User: What is the target, and where does the binder sit on it?

Expert: It is a DUF3299 domain-containing protein from Sphingobacteriaceae, possibly just one domain of it. The site is made mostly of strands and loops, with many aromatic and methionine side chains.

User: Here is the target sequence: MGILICSITAKSQAQHNPNDKVSSFNWDIIDMVMFKKVNDTTVIPVYSESVQRFENRHFQLTGYMIPMKAGMKQTKFMISTLPINQCYFCGKNGNPIMVIVNAKSPVTFTFKTVTVDGILKLDNGNAFYLPPVYLNDAKLIEQ

The starting design is a 69-residue minibinder: SLEELAEIVKEIFDPVAKYLQKILLDLVKDENPSKENRRKARQTQIQLTQLYTIYNIIMELIEEAIRKQ

Predicted complex (target, then binder):
Amino acid sequence: MGILICSITAKSQAQHNPNDKVSSFNWDIIDMVMFKKVNDTTVIPVYSESVQRFENRHFQLTGYMIPMKAGMKQTKFMISTLPINQCYFCGKNGNPIMVIVNAKSPVTFTFKTVTVDGILKLDNGNAFYLPPVYLNDAKLIEQ
Amino acid sequence: SLEELAEIVKEIFDPVAKYLQKILLDLVKDENPSKENRRKARQTQIQLTQLYTIYNIIMELIEEAIRKQ
């Protein structure tokens, strides 16, 4: 007649490890993206000259893979400054920064950080749905 | 049924998405938002991204399960 509710609540404590957060100059550039309201259903990104100067150039990011589809092989995924097992909504380790990666070849999912190099693209569509910054034609540099 | 499950997931998802969208719209409604509101807007956009990513994966799995019936 054991009651396991206490152990469930103990396991639900948020994982707040500040050492997991990745930072870099290139992530600081991505963090400069702003947003503006177009109408009641549309918010678009705003890119300063400091961000725009990197458009269409090789851009390298180190971070954590966030899957966008089920399965171990990911061709389109996000790269993030925080791992998937952090509390993304509570913000205690800061909020992640995310970039969409379109890889040239499928990448096997890993919980370790990866380094990707791709062509920086700045989307101009509605930001309600996806992060506006992409790395296209991307490849892994290290695993 | 799986079709009913898909509708329930959408009914839970839509109010949360609308809530976050409304927050983001409010934070950037002024032509020159404050530095704090710009930071919160980036945070809210990421929360929307996470929400839609999870929703899309769940709906893909439900749709696949329906096709296998």

How do they meet?

Expert: The binder's first helix lies against the target's Phe35 to Val43 stretch and Phe128. Its second helix reaches target residues including Asp31, Met78, Met98 and the Ala127 to Pro131 loop. All structures and outcomes here are computed, with each effect judged by comparing predicted interfaces, so nothing is measured.

Each design is compared with the current lead, initially the starting design. Mutated residues are always the binder's, and the residues they touch are the target's.

User: What happens with Gln21 to Trp, Val28 to Tyr and Gln43 to Tyr? Gln21 touches Phe128, Val28 rests on Phe35, Lys36, Lys37 and Val43, and Gln43 hydrogen-bonds to Asn95.

Expert: The modelled interface deteriorates. Trp21 keeps Phe128, but Tyr28 loses Lys36 and Lys37, and Tyr43 only grazes Asn95. The binder's Leu24 and Leu25 also leave Val43, suggesting that added bulk unseats the first helix, though no single mutation can be blamed.

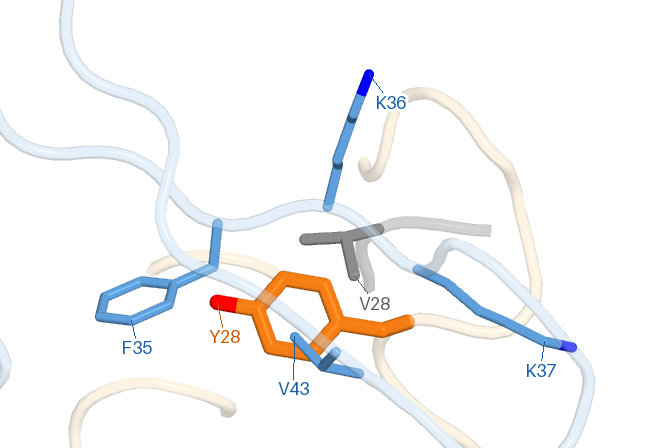
Val28 to Tyr beside target Phe35, Lys36, Lys37 and Val43, with the old side chain gray, the new one orange and target residues blue. These views use one predicted model apiece and draw its polar contacts as dashes; a bond that most other predictions lack is treated as absent in the text.

User: And Leu25 to Glu? The leucine lies against Lys37, Asp40, Val43 and Phe128.

Expert: That brings a large predicted loss. Glu25 gives up Lys37 and Val43 and puts its negative charge near Asp40. Repulsion and lost hydrophobic packing probably both contribute.

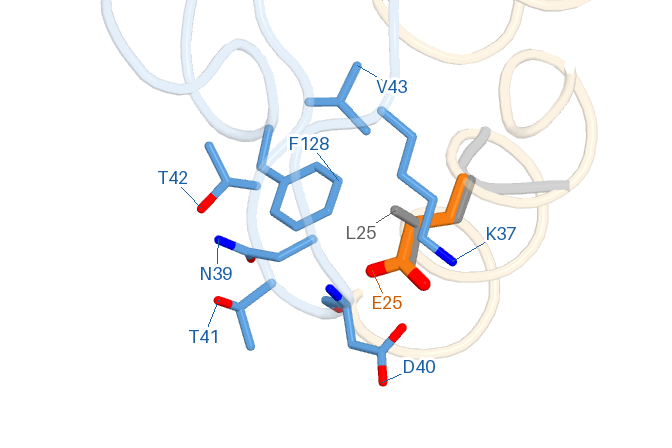
Leu25 to Glu, with target Lys37, Asp40, Val43 and Phe128.

User: How about Leu24 to Phe, Lys29 to Arg and Gln43 to Asn? Leu24 contacts Val43 and Phe128, Lys29 brushes Lys37, and Gln43 bonds to Asn95.

Expert: This design is predicted to bind worse. Phe24 adds Phe35, Arg29 stays marginal, and the shorter Asn43 loses the hydrogen bond. That loss or crowding by the new ring could be responsible.

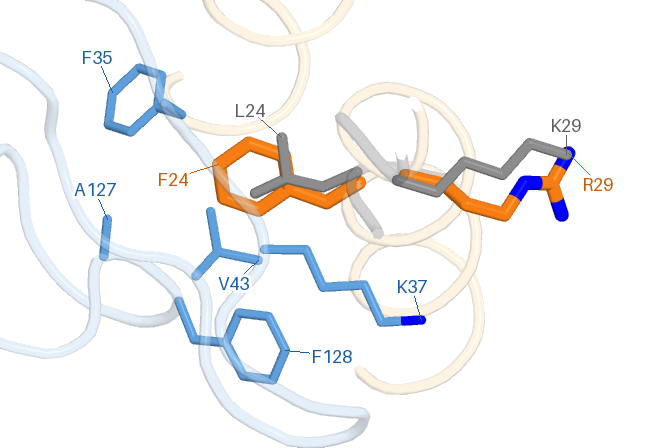
Leu24 to Phe and Lys29 to Arg, with target Phe35, Lys37, Val43 and Phe128.

User: What about Val28 to Met alone, where valine meets Phe35, Lys36, Lys37 and Val43?

Expert: The modelled interface deteriorates sharply. Met28 keeps the lysines but loses Phe35 and Val43, and the binder's Leu25 also slips off Val43. New contacts elsewhere with the target's Tyr129 do not compensate. A long, flexible chain seems to fit this spot poorly.

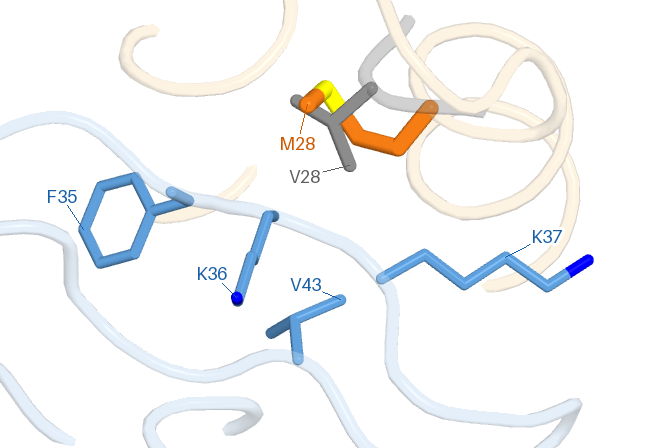
Val28 to Met, with target Phe35, Lys36, Lys37 and Val43.

User: And Val28 to Ile, against those same residues?

Expert: It is a predicted loss, though smaller than with methionine. Ile28 keeps all of valine's partners, yet the binder's Leu25 loses Val43 and its Gln45 loses Ala127. Even one extra carbon may shift how the helices sit.

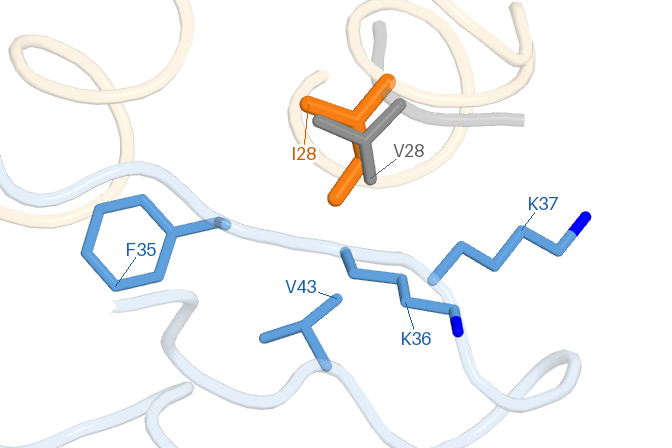
Val28 to Ile, with target Phe35, Lys36, Lys37 and Val43.

User: Take Leu25 to Met, Lys29 to Arg and Gln43 to Arg. Leu25 touches Lys37, Asp40, Val43 and Phe128, Lys29 skims Lys37, and Gln43 bonds to Asn95.

Expert: The design is predicted to bind much worse. Met25 loses Lys37, Arg29 has no stable partner, and Arg43 touches Asn95 without hydrogen-bonding, although the backbone of the binder's Arg39 now bonds to it. Weaker packing around Lys37 may matter, but the mutations cannot be separated.

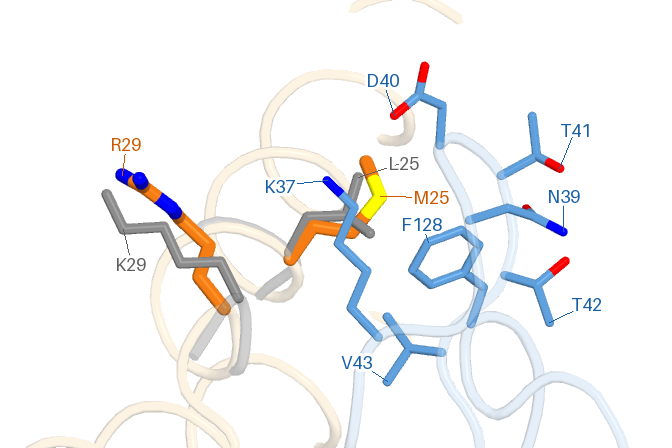
Leu25 to Met and Lys29 to Arg, with target Lys37, Asp40, Val43 and Phe128.

User: What does Leu25 to Val do to the packing on Lys37, Asp40, Val43 and Phe128?

Expert: The modelled interface is essentially unchanged, and Leu25 stays. Valine reaches the same residues, so a smaller branched hydrophobic side chain appears sufficient.

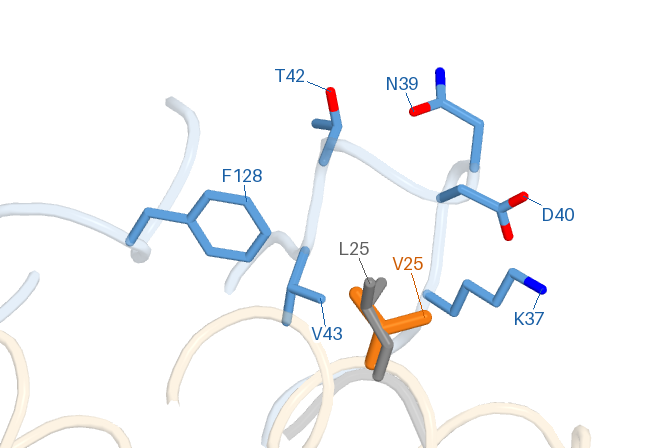
Leu25 to Val, with target Lys37, Asp40, Val43 and Phe128.

User: And Thr49 to Val? The threonine sits against Met78 and Pro131.

Expert: The modelled interface improves, and this design becomes the current lead. Val49 keeps both partners and adds Met98 and Leu130. Valine has nearly threonine's shape, with a methyl in place of the hydroxyl, which probably suits these nonpolar surroundings.

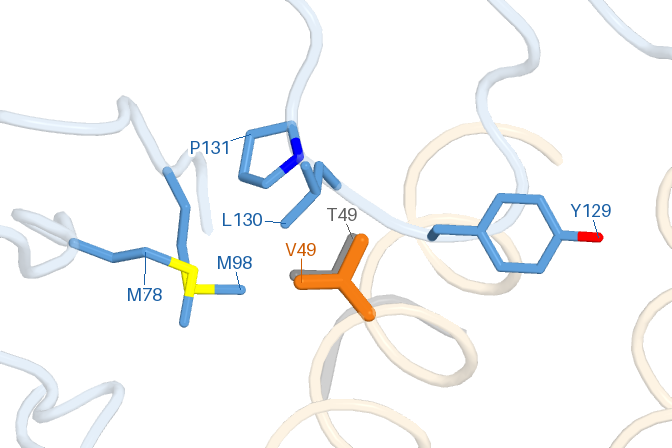
Thr49 to Val, with target Met78, Met98, Leu130 and Pro131.

User: What about Leu25 to Phe, Arg42 to Ile and Tyr52 to Ala? Leu25 has the same partners as before. Arg42 touches Phe35 and holds Asp31 through a salt bridge and a hydrogen bond to its backbone. Tyr52 lies on Phe128 and Tyr129.

Expert: Together they give a large predicted loss. Phe25 adds Thr41, but Ile42 loses Asp31 and Ala52 loses Phe128. The current lead's backbone hydrogen bond between binder Val28 and target Lys37 also disappears. Removing both a charge pair and aromatic packing is plausibly costly, though their shares are unknown.

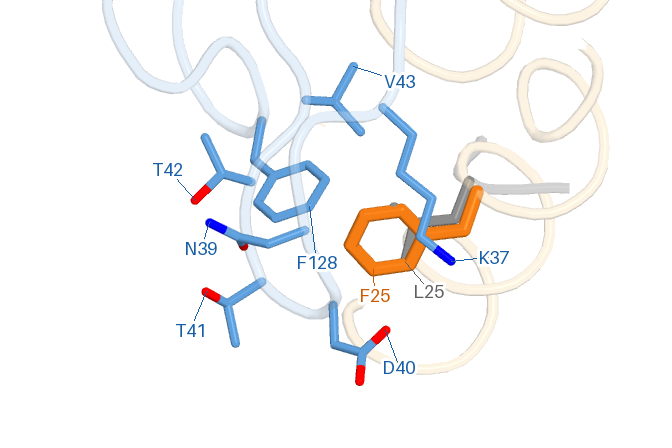
Leu25 to Phe, with target Lys37, Asp40, Thr41, Val43 and Phe128.

User: And the binder's Ile8 to Ala? It has no stable target contact.

Expert: Predicted binding stays about level, and the mutation is not kept. Ala8 makes no contact either. The binder's Gln47 loses Phe89, apparently at little cost.

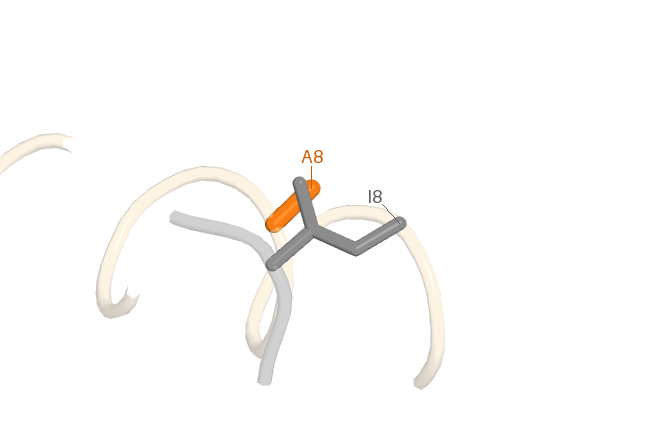
Binder Ile8 to Ala, with no target residue near enough to draw.

User: How do Arg38 to Val, Gln43 to His and Ile46 to Leu fare? Arg38 touches Met34, Gln43 now simply rests against Asn95, and Ile46 contacts Pro96 and Met98.

Expert: They make little predicted difference, so the current lead stands. Those contacts persist, and His43 adds a hydrogen bond to the Tyr88 backbone. These positions may be tolerant, or small effects may cancel.

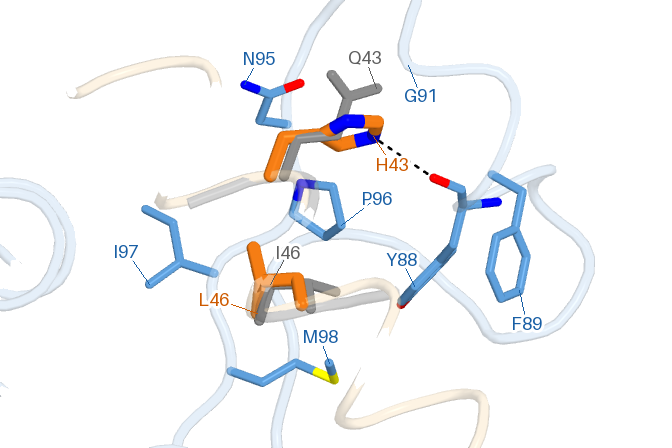
Gln43 to His and Ile46 to Leu, with target Tyr88, Asn95, Pro96 and Met98.

User: And Gln43 to Lys by itself, next to Asn95?

Expert: There is no clear predicted gain or loss, and Gln43 stays. Lys43 leans on Asn95 as glutamine does, suggesting that the amide is not essential.

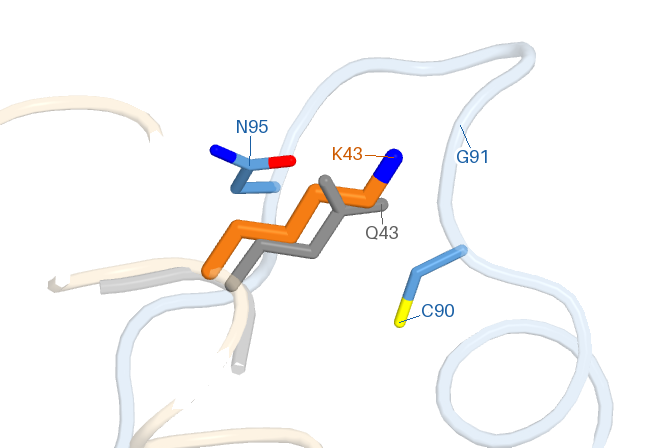
Gln43 to Lys, with target Cys90, Gly91 and Asn95.

User: Consider Val28 to Tyr, Gln43 to Glu and Tyr52 to Phe. Val28 touches Phe35, Lys36, Lys37 and Val43 and has that backbone bond, Gln43 meets Asn95, and Tyr52 covers Phe128 and Tyr129.

Expert: The modelled interface deteriorates severely. Tyr28 loses both lysines and the backbone bond, Glu43 only brushes its neighbors, and Phe52 trades Phe128 for Leu130. The binder's Leu24 and Leu25 again leave Val43. This fits the earlier trouble with larger residues at 28, although the other mutations may contribute.

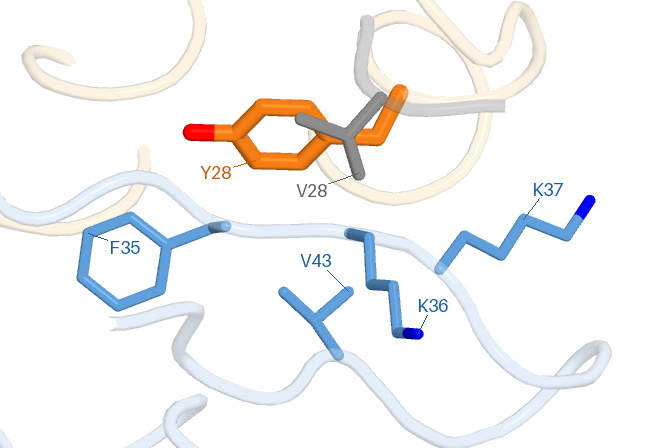
Val28 to Tyr, with target Phe35, Lys36, Lys37 and Val43.

User: What about Arg42 to Lys, Gln43 to Lys and Gln50 to Met? Arg42 engages Asp31 and Phe35, Gln43 touches Asn95, and Gln50 lies against Tyr88 and Met98.

Expert: This design is predicted to bind better and becomes the current lead, carrying these mutations along with Val49. Both lysines preserve the old contacts, including the salt bridge from 42. Met50 adds Ile66 and Phe89, hydrophobic partners that should suit its nonpolar chain. That is a plausible source of the gain, since Lys43 alone changes little, but Met50 is not isolated from Lys42.

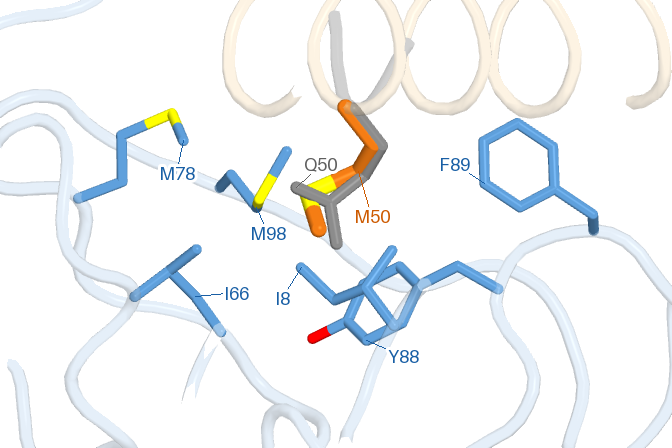
Gln50 to Met, with target Ile66, Tyr88, Phe89 and Met98.

User: And Leu25 to Phe, Gln45 to Glu and Glu60 to Thr? Leu25 contacts Lys37, Asp40, Val43 and Phe128. Gln45 touches Phe35 and Ala127 and hydrogen-bonds to the backbones of Ala127 and Leu130. Glu60 grazes Lys69 and Ala70.

Expert: The result is a predicted loss. Phe25 leaves Val43 and Phe128 while picking up Asn39, Thr60 has no stable contact, and binder Val28 loses its backbone bond. Glu45 loses both hydrogen bonds, probably because a carboxylate cannot donate to backbone carbonyls as an amide can. Several of these changes could contribute.

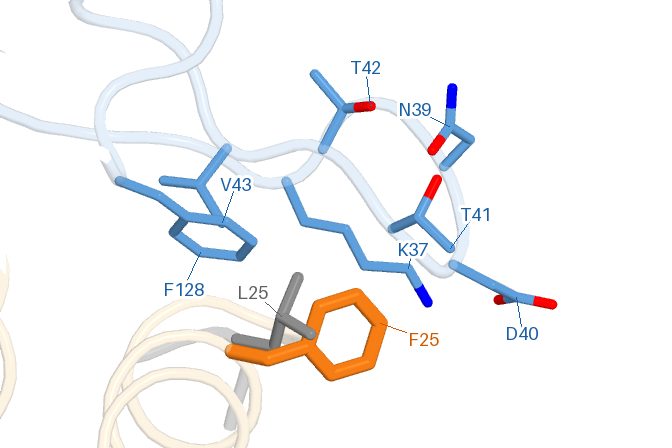
Leu25 to Phe, with target Lys37, Asn39, Asp40, Val43 and Phe128.

User: What follows from Lys43 to Leu, Tyr52 to Leu and Thr53 to Ile? Lys43 touches Asn95, Tyr52 touches Phe128 and Tyr129, and Thr53 touches Met78.

Expert: The modelled interface deteriorates. Leu43 adds Gly91 and Ile53 adds Met68, but Leu52 loses Phe128. The missing aromatic packing may outweigh the additions, though tyrosine is never replaced alone.

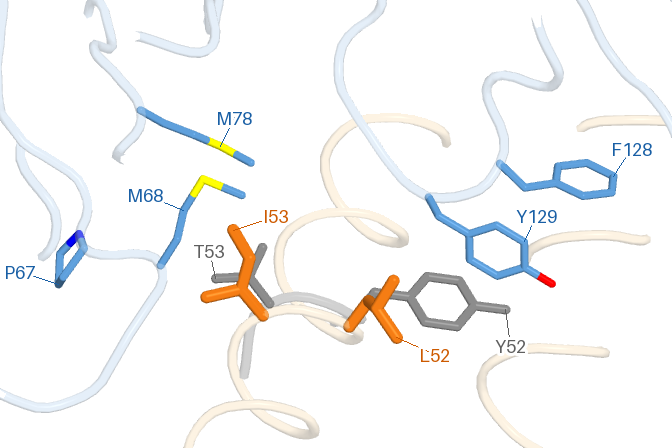
Thr53 to Ile and Tyr52 to Leu, with target Met68, Met78, Phe128 and Tyr129.

User: How about Leu25 to Phe, Val28 to Ile and Glu60 to Val? Leu25 and Val28 share Lys37 and Val43 among their partners, and Glu60 brushes Lys69 and Ala70.

Expert: The design is predicted to bind worse. Phe25 adds Thr41 and Thr42, and Val60 has no stable partner. Ile28 keeps valine's packing but loses the backbone bond to Lys37. Since Ile28 is unfavorable alone, it is a reasonable suspect.

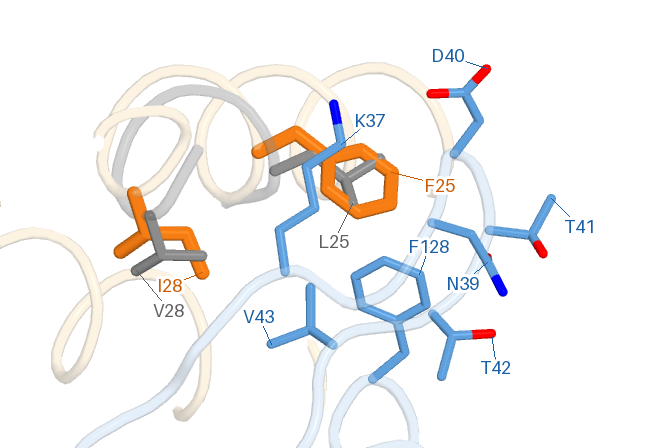
Leu25 to Phe and Val28 to Ile, with target Lys37, Thr41, Thr42 and Val43.

User: And Ile54 to Thr, where isoleucine has no lasting target contact?

Expert: The modelled interface holds steady, and Ile54 stays. Thr54 also makes no stable contact, which probably explains the indifference.

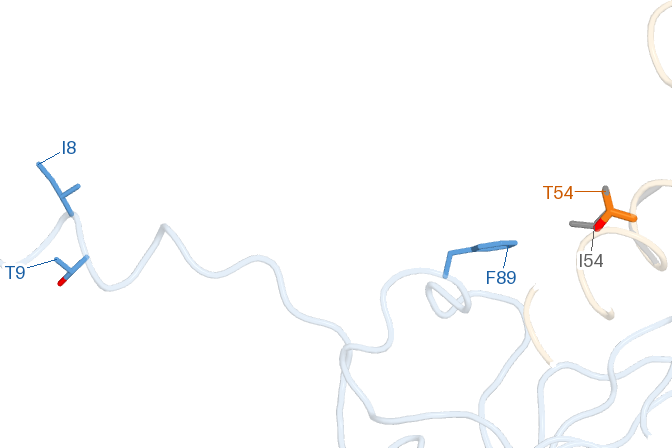
Ile54 to Thr, with target Ile8, Thr9 and Phe89.

User: What about Gln21 to Tyr, Val49 to Trp and Glu60 to Gln? Gln21 touches Phe128, Val49 nestles among Met78, Met98, Leu130 and Pro131, and Glu60 skims Lys69 and Ala70.

Expert: They produce a predicted loss. Tyr21 keeps Phe128 and Gln60 remains peripheral. Trp49 loses Met78 but reaches Phe35, Tyr129 and Pro132 and bonds to the backbones of Ala127 and Leu130. Meanwhile, the binder's Gln45 loses its Leu130 bond and Ala127 packing, and Lys43 leaves Asn95. The large ring may displace useful contacts, though it is not tested alone.

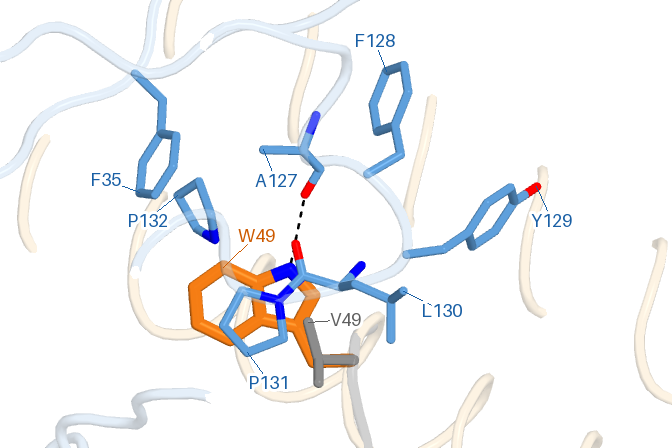
Val49 to Trp, with target Phe35, Ala127, Leu130, Pro131 and Pro132.

User: Which design is best overall?

Expert: The one carrying Arg42 to Lys, Gln43 to Lys, Thr49 to Val and Gln50 to Met. It is predicted to bind better than the start, with a confidently modelled interface.

Its sequence is: SLEELAEIVKEIFDPVAKYLQKILLDLVKDENPSKENRRKAKKTQIQLVMLYTIYNIIMELIEEAIRKQ

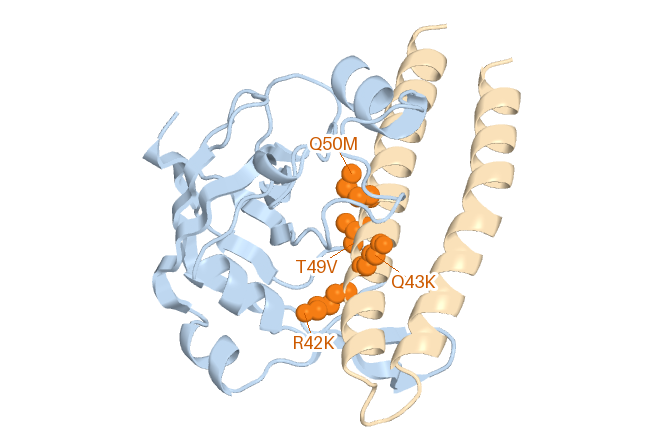
The final complex, with the target pale blue, the binder pale orange and side chains that differ from the start as orange spheres.

User: So what does this target want from a binder?

Expert: On the binder's first helix, the predictions favor valine at 28, close against the target's Phe35 to Lys37 strand, and leucine or valine at 25. On the second, they favor valine at 49, among target Met78, Met98, Leu130 and Pro131, and probably methionine at 50, near Tyr88 and Phe89.

With support only from combined mutations, they also favor a positive charge at 42 for Asp31, glutamine at 45 for the loop backbone, and tyrosine at 52 for Phe128 and Tyr129. Binder positions 8, 43 and 54 tolerate some change.

They disfavor larger side chains at 28, a negative charge at 25 and, less certainly, aromatic bulk at 25 or 49. Close fit appears to matter more than extra contacts.